Mutating a nanobody against a bacterial cytidine deaminase

The target is cytidine deaminase from Pseudomonadota, an enzyme that converts cytidine to uridine. Every structure here is modelled, and every effect on binding comes from calculation rather than experiment.

Target sequence: MMEIPIQEMFKLAKQALKNAYVPLCKFPVGACIRTVEGQLFYGCNWENAATPLSQCAETSAISQMLSNGYRKISEVVLVAEKIDVCTPCGACRQRLFEFADDNVKIYACGIDGKINKIFELNELLPAAFRFDLKAAS

Starting nanobody: QVQLVESGGGLVQPGGSLRLSCAASRSISSIVFAGWYRQAPGKERESVASHYNNGIILYADSVKGRFTISRDNAKNTVYLQMNSLKPEDTAVYYCTTWRSYEYEYSWGQGTQVTVSS

Folding the sequences together gives this model.
Amino acid sequence: MMEIPIQEMFKLAKQALKNAYVPLCKFPVGACIRTVEGQLFYGCNWENAATPLSQCAETSAISQMLSNGYRKISEVVLVAEKIDVCTPCGACRQRLFEFADDNVKIYACGIDGKINKIFELNELLPAAFRFDLKAAS
Amino acid sequence: QVQLVESGGGLVQPGGSLRLSCAASRSISSIVFAGWYRQAPGKERESVASHYNNGIILYADSVKGRFTISRDNAKNTVYLQMNSLKPEDTAVYYCTTWRSYEYEYSWGQGTQVTVSS
């Protein structure tokens, strides 16, 4: 049985997945972020006819988090309709890293709610690019 | 942690109604999530209803249209109104919450609901 916060995040990610706009790839994805304060934010992927302009579910969730004044991620849940283990794309790994410590967990859930794989962010994006904020102060 | 106490369970005939209450020992105005779970004999605990701080409410498909979750912040209480009860709704019902700036969630002790003729 999943821990309650992850189970609730899965339910929101799955709900968001139902609204994915994916007429081209037909590959709906939902994401849910829990912040260090315990707040929940979610999103789905959406496509543009110019496909490089499409947006992943994780970035949609980050946008909601930031628009509500929260900046630090504690956990991420990903759900894809058509595969059991959905990992973030390379761009979204860097976007998540901007707001997360290396050890933040990413839960890849099946559509049935089973946790199929857990990643730490640093295993998905080793040696990630960061600004040196110490030099800026 | 917030202590949670469920009440309002009991024996009811099919088609009947019950209102469950979950009283919190501290203010629930900062709750991020409040929800009801249930566990039937021989089954795993399952989500019934979820109420999130952003106003989203989600129900299990098996209870949608029959059950309503709500909160009264002034009374520090979360409710579950259960209408059109069926024998398959028989379970121990648990309330759970987590609050802003608390990383752990809280559980109640549970209240028994039995639906039988």

Residues are numbered sequentially along each chain, not by an antibody scheme. The nanobody covers the target's N-terminal helix and the nearby stretch from Arg34 to Tyr42. Its CDR1 touches target Glu8, Gly38 and Gln39. CDR2 hydrogen-bonds to Glu8, Lys11 and Gln39 and covers Leu12 and Leu40, while CDR3 reaches from Ile4 and Pro5 to Glu37. Framework residues also meet the helix.

Each mutant is built on the baseline, the best design so far. Mutated residues are always the binder's, and the partners they touch are the target's.

What does Phe33→Arg/Ser100→Pro do, given that Phe33 rests against Glu8 and Ser100 hydrogen-bonds to Gln39?

Result: The pair is predicted to be harmless, and the baseline stays. Arg33 forms a salt bridge with Glu8 and Pro100 lies against Glu37. The pose shifts, costing framework hydrogen bonds to Glu8 and Lys11, which may cancel the gains.

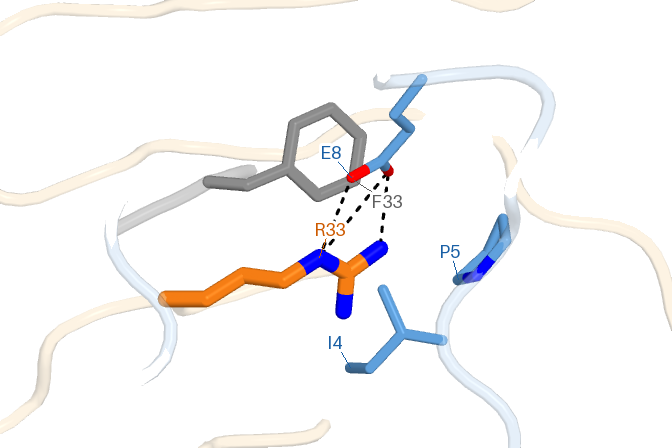
Phe33→Arg near Ile4, Pro5 and Glu8, with the old side chain gray, the new one orange and target residues blue. Throughout, dashed lines are the polar contacts of just the one model drawn; the text follows the consensus of the predictions, so the two can differ.

What about Val32→Thr/Phe33→Arg, where Val32 sits against Gly38 and Gln39?

Result: This mutant ranks about level and is not kept. Thr32 retains valine's contacts, and Arg33 pairs with Glu8 and touches Ile4. Binder Tyr37 loses its hold on the helix as the pose shifts, perhaps another even trade.

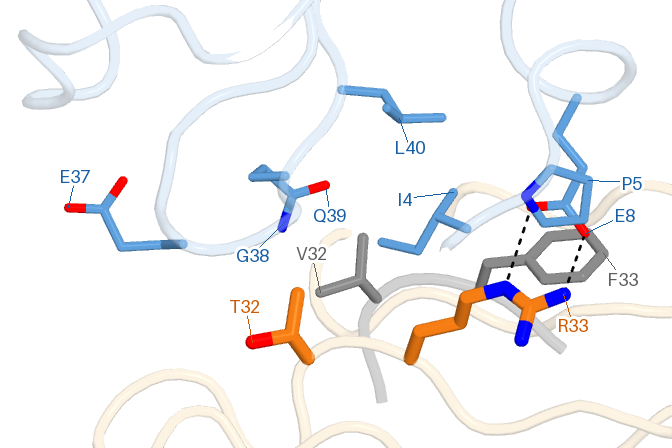
Val32→Thr/Phe33→Arg with target Glu8, Gly38 and Gln39.

How does Phe33→Asp/Tyr52→Glu/Ile56→Val fare? Phe33 touches Glu8, Tyr52 hydrogen-bonds to it and covers Leu12 and Leu40, and Ile56 meets Leu12 and Tyr42.

Result: It ranks far worse, with no reliable placement on the target. The added acids probably repel Glu8, and the leucines may lose their nonpolar cover.

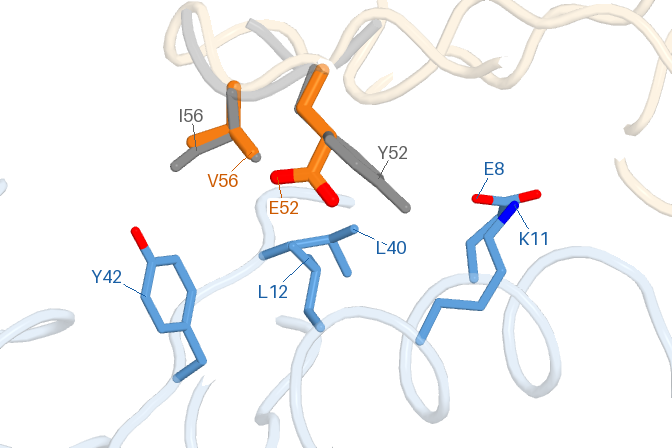
Tyr52→Glu/Ile56→Val laid onto the baseline pose, near Glu8, Leu12 and Leu40.

In CDR3, Arg99 only grazes Glu37, while Tyr105 lies on Ile4 and Pro5. What follows from Arg99→Ile/Tyr105→Lys?

Result: By the model, binding is much less likely, and the pose is uncertain. Lysine may be a poor substitute for a flat ring on that nonpolar patch, though Ile99 could also be responsible.

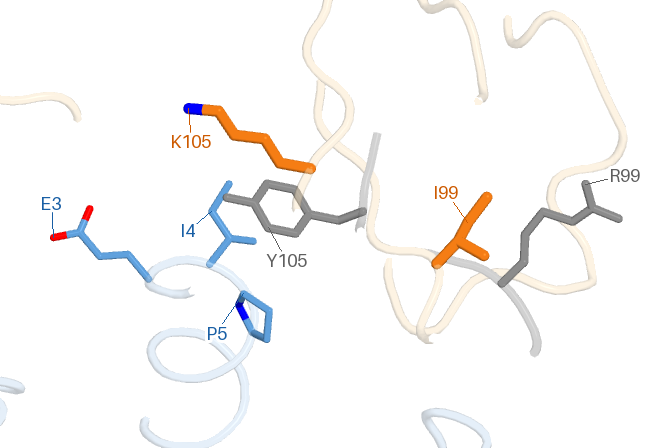
Arg99→Ile/Tyr105→Lys beside target Glu3, Ile4 and Pro5.

What happens with Phe33→Tyr/Tyr101→Gly? Phe33 contacts Glu8, and Tyr101 leans on Glu37 and hydrogen-bonds to it, backbone to backbone.

Result: The mutations are predicted to be very harmful, leaving no dependable pose. Glycine could still make the backbone bond, but it removes the packing and may loosen the loop. The effect of Tyr33 cannot be separated out.

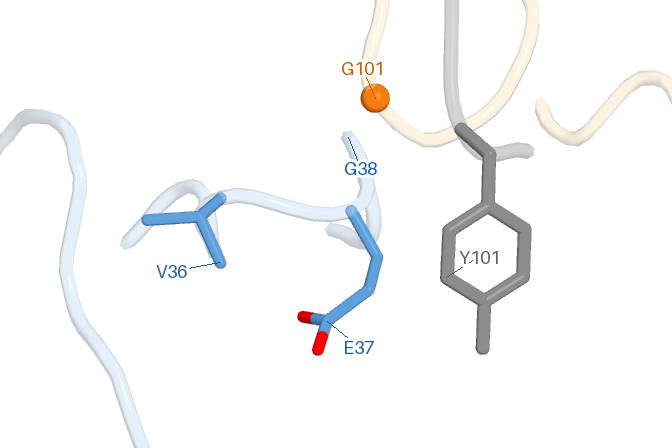
Tyr101→Gly laid onto the baseline pose, beside Val36, Glu37 and Gly38.

And Phe33→Arg/Tyr59→Phe/Tyr103→Arg? Phe33 touches Glu8, Tyr59 has no steady partner, and the backbone of Tyr103 hydrogen-bonds to Arg34.

Result: This mutant ranks better and becomes the baseline. In a shifted pose, Arg33 pairs with Glu8, the Phe59 backbone bonds to Lys11, and Arg103 rests on Val36. Binder Asn54 again reaches Gln39, as in both earlier Arg33 mutants. Since those only tied, the mutations at 59 or 103 probably contribute.

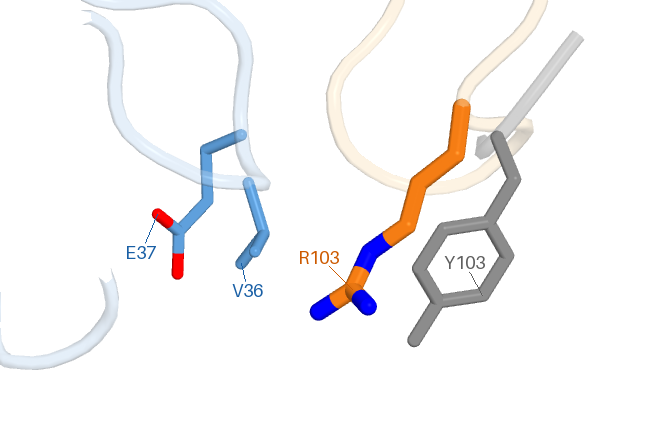
Tyr103→Arg near Val36 and Glu37, with the old binder laid onto the new pose.

Trp98 now hydrogen-bonds to the Glu37 backbone, and Tyr105 touches Met2. What does Trp98→Gly/Tyr105→Phe change?

Result: The model finds it less likely to bind. Neither new residue holds a steady contact, and the pose moves, taking binder Ser100 off Glu37 and Arg103 off Val36. The lost ring at 98, or the lost hydroxyl at 105, may have been steadying CDR3.

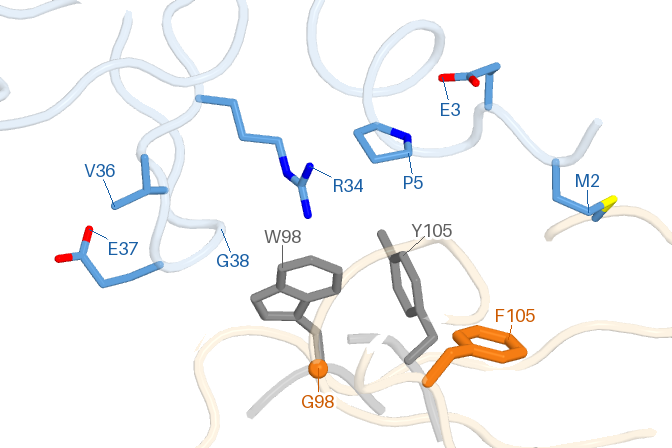
Trp98→Gly/Tyr105→Phe with target Met2, Pro5 and Glu37.

How about Val32→Thr/Arg99→Asp, with Val32 against Gly38 and Gln39 and Arg99 lacking a stable partner?

Result: The pair is predicted to be helpful, and both mutations carry forward. Thr32 keeps the packing and adds a hydrogen bond to the Glu37 backbone, which binder Trp98 gives up. Framework backbone also bonds to target Gln7. Threonine offers a hydroxyl in a valine-like shape, but it came without a gain earlier, so the setting or Asp99 may matter. Asp99 has no steady contact to explain a role.

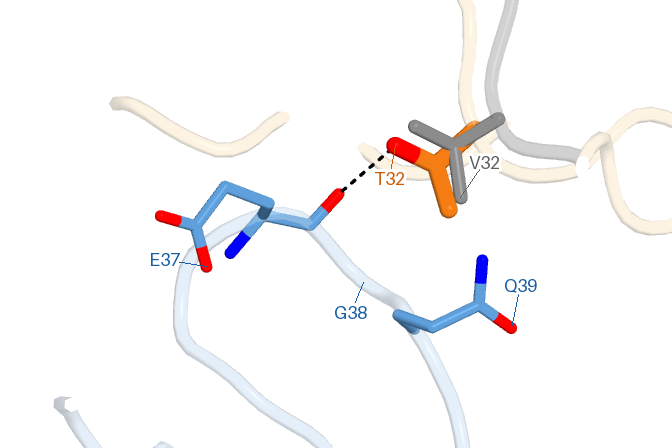
Val32→Thr beside target Glu37, Gly38 and Gln39.

What comes of Tyr52→Val/Ile56→Val? Tyr52 hydrogen-bonds to Glu8 and Arg34 and covers Leu40, while Ile56 just brushes Leu12, Gln39, Leu40 and Tyr42.

Result: Binding becomes far less likely, by the model, and no convincing pose emerges. Valine has neither tyrosine's reach nor its hydroxyl, making position 52 the likelier cause.

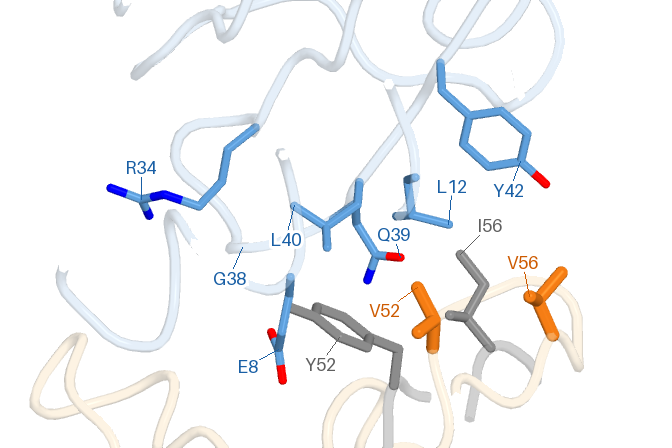
Tyr52→Val/Ile56→Val near target Glu8, Leu12, Arg34 and Leu40.

Leu58 lies on Glu8 and Leu12, Glu104 has no steady partner, and Tyr105 touches Pro5 and hydrogen-bonds to Glu8 and Arg34. How does Leu58→Val/Glu104→Trp/Tyr105→Ala compare?

Result: It ranks much worse and cannot be placed with confidence. Shortening the side chains at 58 and 105 plausibly strips contacts from the helix, while the effect of Trp104 is unknown.

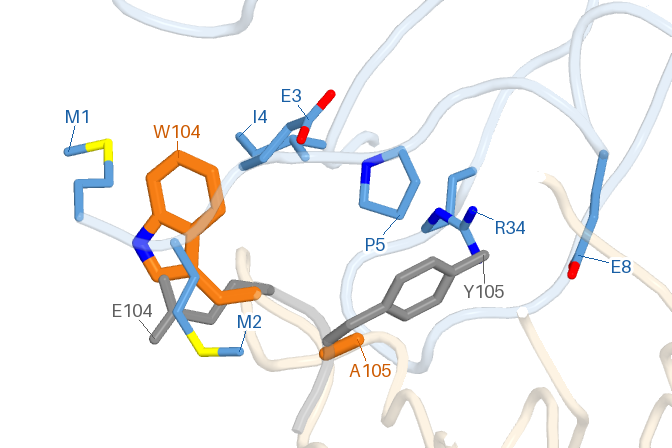
Glu104→Trp/Tyr105→Ala laid onto the baseline pose, near Pro5, Glu8 and Arg34.

What of Tyr52→Leu/Arg103→Tyr? Tyr52 engages Glu8, Arg34 and Leu40. Arg103 touches Val36 and forms a salt bridge with target Asp101, although it lies near the like charge of Lys72.

Result: The prediction is strongly harmful, with no settled pose. Leucine cannot make the hydrogen bonds of Tyr52, and Tyr103 gives up the salt bridge. Either loss may outweigh any relief near Lys72.

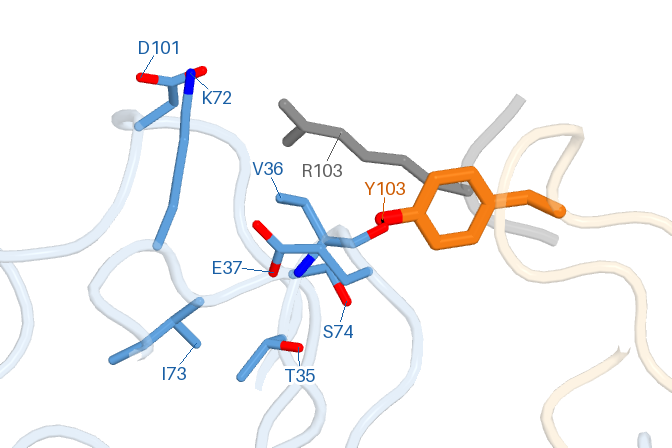
Arg103→Tyr among target Val36, Lys72 and Asp101.

Where does Asn54→Gln/Trp98→Thr lead? Asn54 hydrogen-bonds to Gln39, and Trp98 lies across Arg34, Glu37 and Gly38 while bonding to the Val36 backbone.

Result: The mutant ranks far worse, its position on the target unresolved. Threonine is probably too small to span that loop, and the longer Gln54 may fit Gln39 poorly.

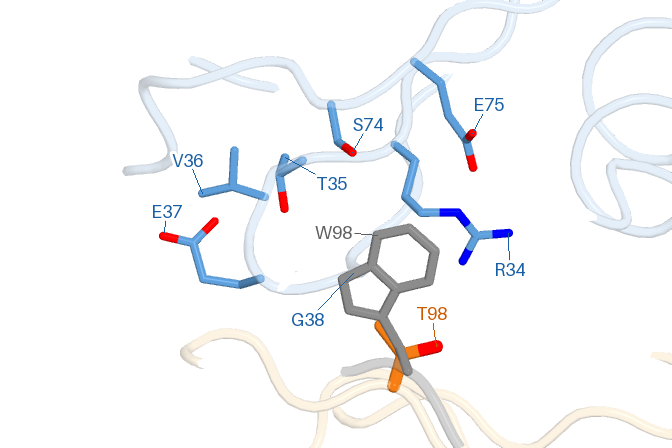
Trp98→Thr laid onto the baseline pose, near Arg34, Val36, Glu37 and Gly38.

What happens when Arg33→Trp/Trp98→Leu replaces the salt-bridge partner of Glu8 and the ring lying on the Val36 to Gly38 loop?

Result: The model rates binding as much less likely. Trp33 touches Ile4 instead of Glu8, Leu98 only skims the target, and the shifted framework loses hydrogen bonds to Gln7 and Glu8. Nonpolar bulk seems not to replace these polar links.

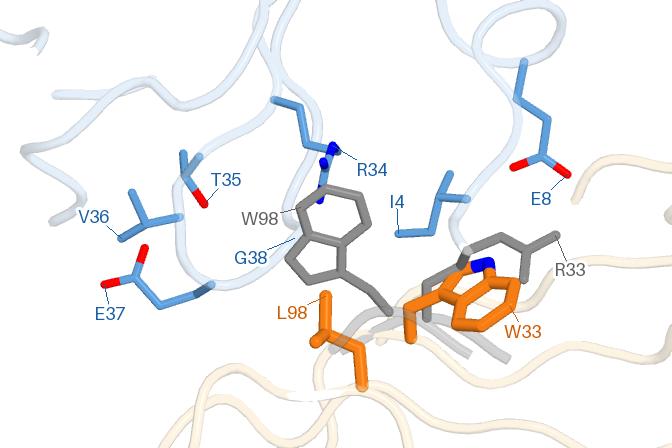
Arg33→Trp/Trp98→Leu with target Ile4, Glu8, Glu37 and Gly38.

And Trp98→Tyr/Ser100→Pro, where Trp98 covers that same loop and Ser100 touches Glu37?

Result: It ranks better and is the new baseline. Tyr98 preserves the bond to the Val36 backbone and the packing on Glu37 and Gly38, and Pro100 stays against Glu37. Binder Tyr105 gains a bond to the Glu3 backbone, while the framework bonds to Gln7 disappear. Tyrosine still supplies a ring and a donor, and proline may stiffen CDR3, but neither is tested alone.

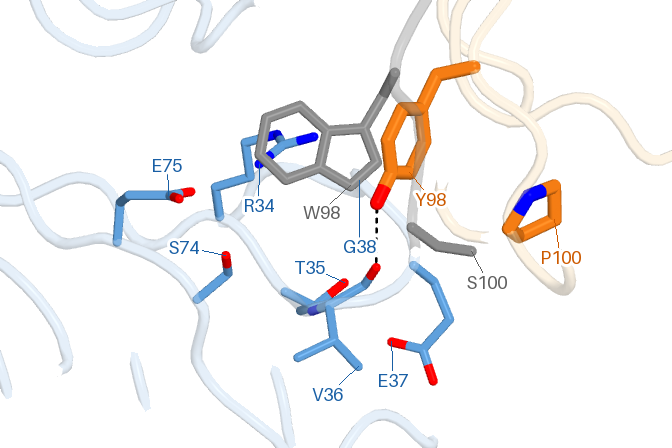
Trp98→Tyr/Ser100→Pro beside target Val36, Glu37 and Gly38.

How does Ser50→Asn/Tyr52→Asp/Tyr105→Thr do? Ser50 and Tyr52 hydrogen-bond to Glu8, Tyr52 also covers Leu40, and Tyr105 engages Met2 and Glu3.

Result: The set is predicted to be very harmful, and no trustworthy pose remains. Asp52 would bring a like charge toward Glu8, and Thr105 may fall short of the target's N-terminus.

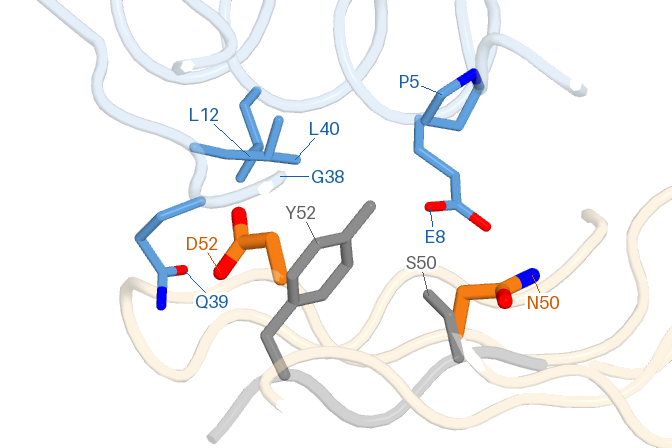
Ser50→Asn/Tyr52→Asp laid onto the baseline pose, near Glu8, Leu12 and Leu40.

Thr32 fits against Glu37, Gly38 and Gln39, bonding to the Glu37 backbone, and Arg103 touches Val36. What does Thr32→Tyr/Arg103→Tyr bring?

Result: It ranks far below the baseline, without a credible pose. Tyrosine may be too large at 32, although Arg103→Tyr also featured in an earlier steep drop.

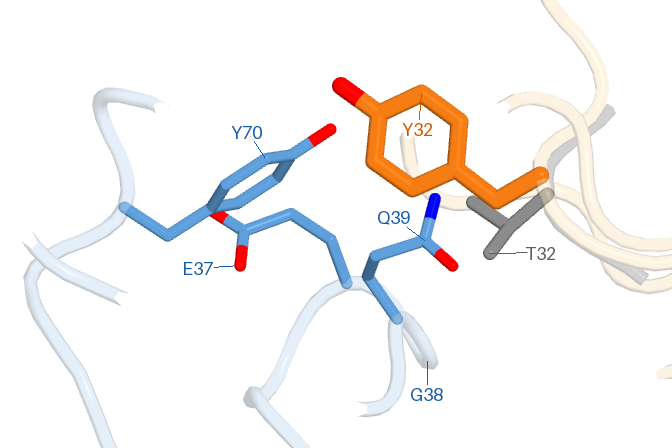
Thr32→Tyr near target Glu37, Gly38, Gln39 and Tyr70.

What is the effect of Leu58→Met/Tyr98→Ala, with Leu58 on Glu8 and Leu12 and Tyr98 along the Val36 to Gly38 loop?

Result: This mutant is far less likely to bind, by the model, and its placement is doubtful. Methionine is the milder change, so losing the ring and donor at 98 is the more probable cause.

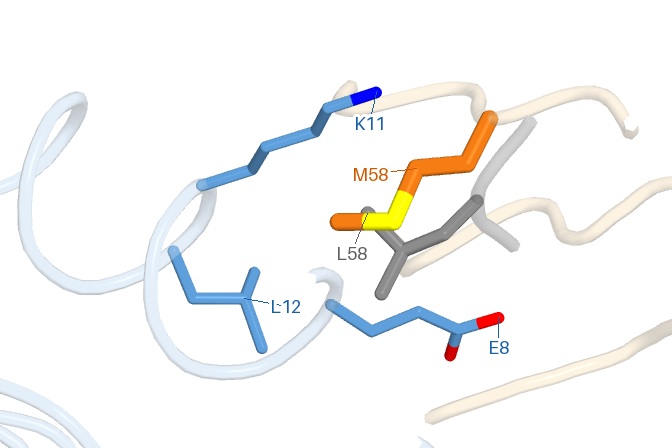
Leu58→Met beside target Glu8, Lys11 and Leu12.

Ser50 hydrogen-bonds to Glu8, and Asn54 to Gln39. How does Ser50→His/Asn54→Val turn out?

Result: It ranks much worse, with no firm pose. Histidine may crowd Glu8, and valine's side chain cannot hydrogen-bond to Gln39.

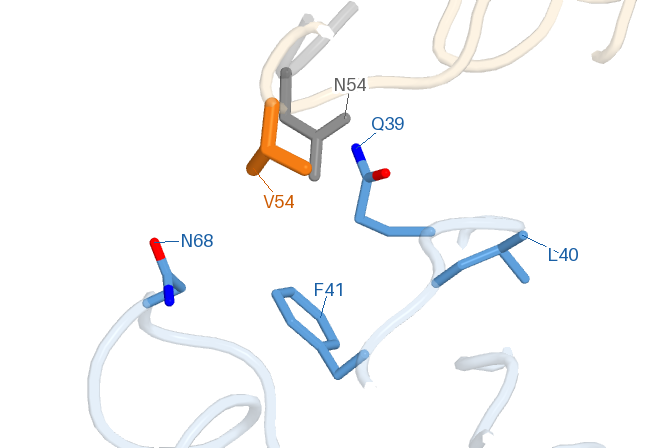
Asn54→Val laid onto the baseline pose, near Gln39 and Leu40.

The best design overall carries Val32→Thr/Phe33→Arg/Tyr59→Phe/Trp98→Tyr/Arg99→Asp/Ser100→Pro/Tyr103→Arg. It ranks far better than the start, and its modelled interface is confident.

Final nanobody: QVQLVESGGGLVQPGGSLRLSCAASRSISSITRAGWYRQAPGKERESVASHYNNGIILFADSVKGRFTISRDNAKNTVYLQMNSLKPEDTAVYYCTTYDPYEREYSWGQGTQVTVSS

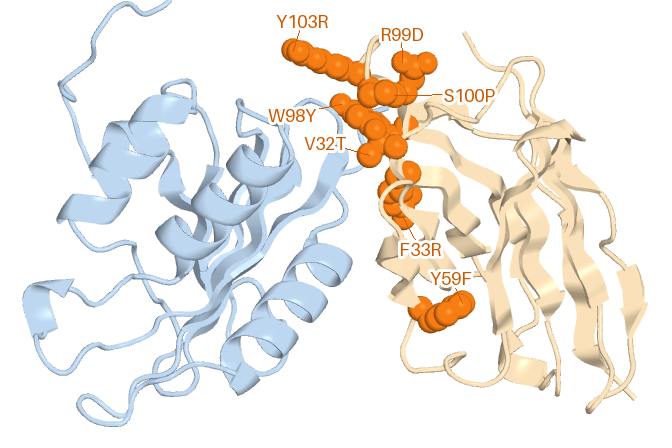
The final complex, with the target pale blue, the binder pale orange and the mutated side chains as orange spheres.

What does this target want from a binder? On its helix, the predictions favor surrounding Glu8 with a positive charge, Arg33, and hydroxyls, from Ser47, Ser50 and Tyr52. Binder Tyr52, Ile56 and Leu58 cover target Leu12 and Leu40, while Asp61 and the Phe59 backbone hold target Lys11.

Along the target's Val36 to Gln39 stretch, they favor a small hydroxyl-bearing residue at 32, an aromatic donor at 98, and asparagines at 53 and 54 facing Gln39. Binder Pro100 and Arg103 add packing there, and Tyr105 reaches the target's N-terminus.

The predictions argue against acids near Glu8, extra bulk at 32 or 50, and replacing the rings at 52, 98, 101 or 105 with nonaromatic side chains. Every mutant combines several mutations, so these preferences for individual positions remain inferences.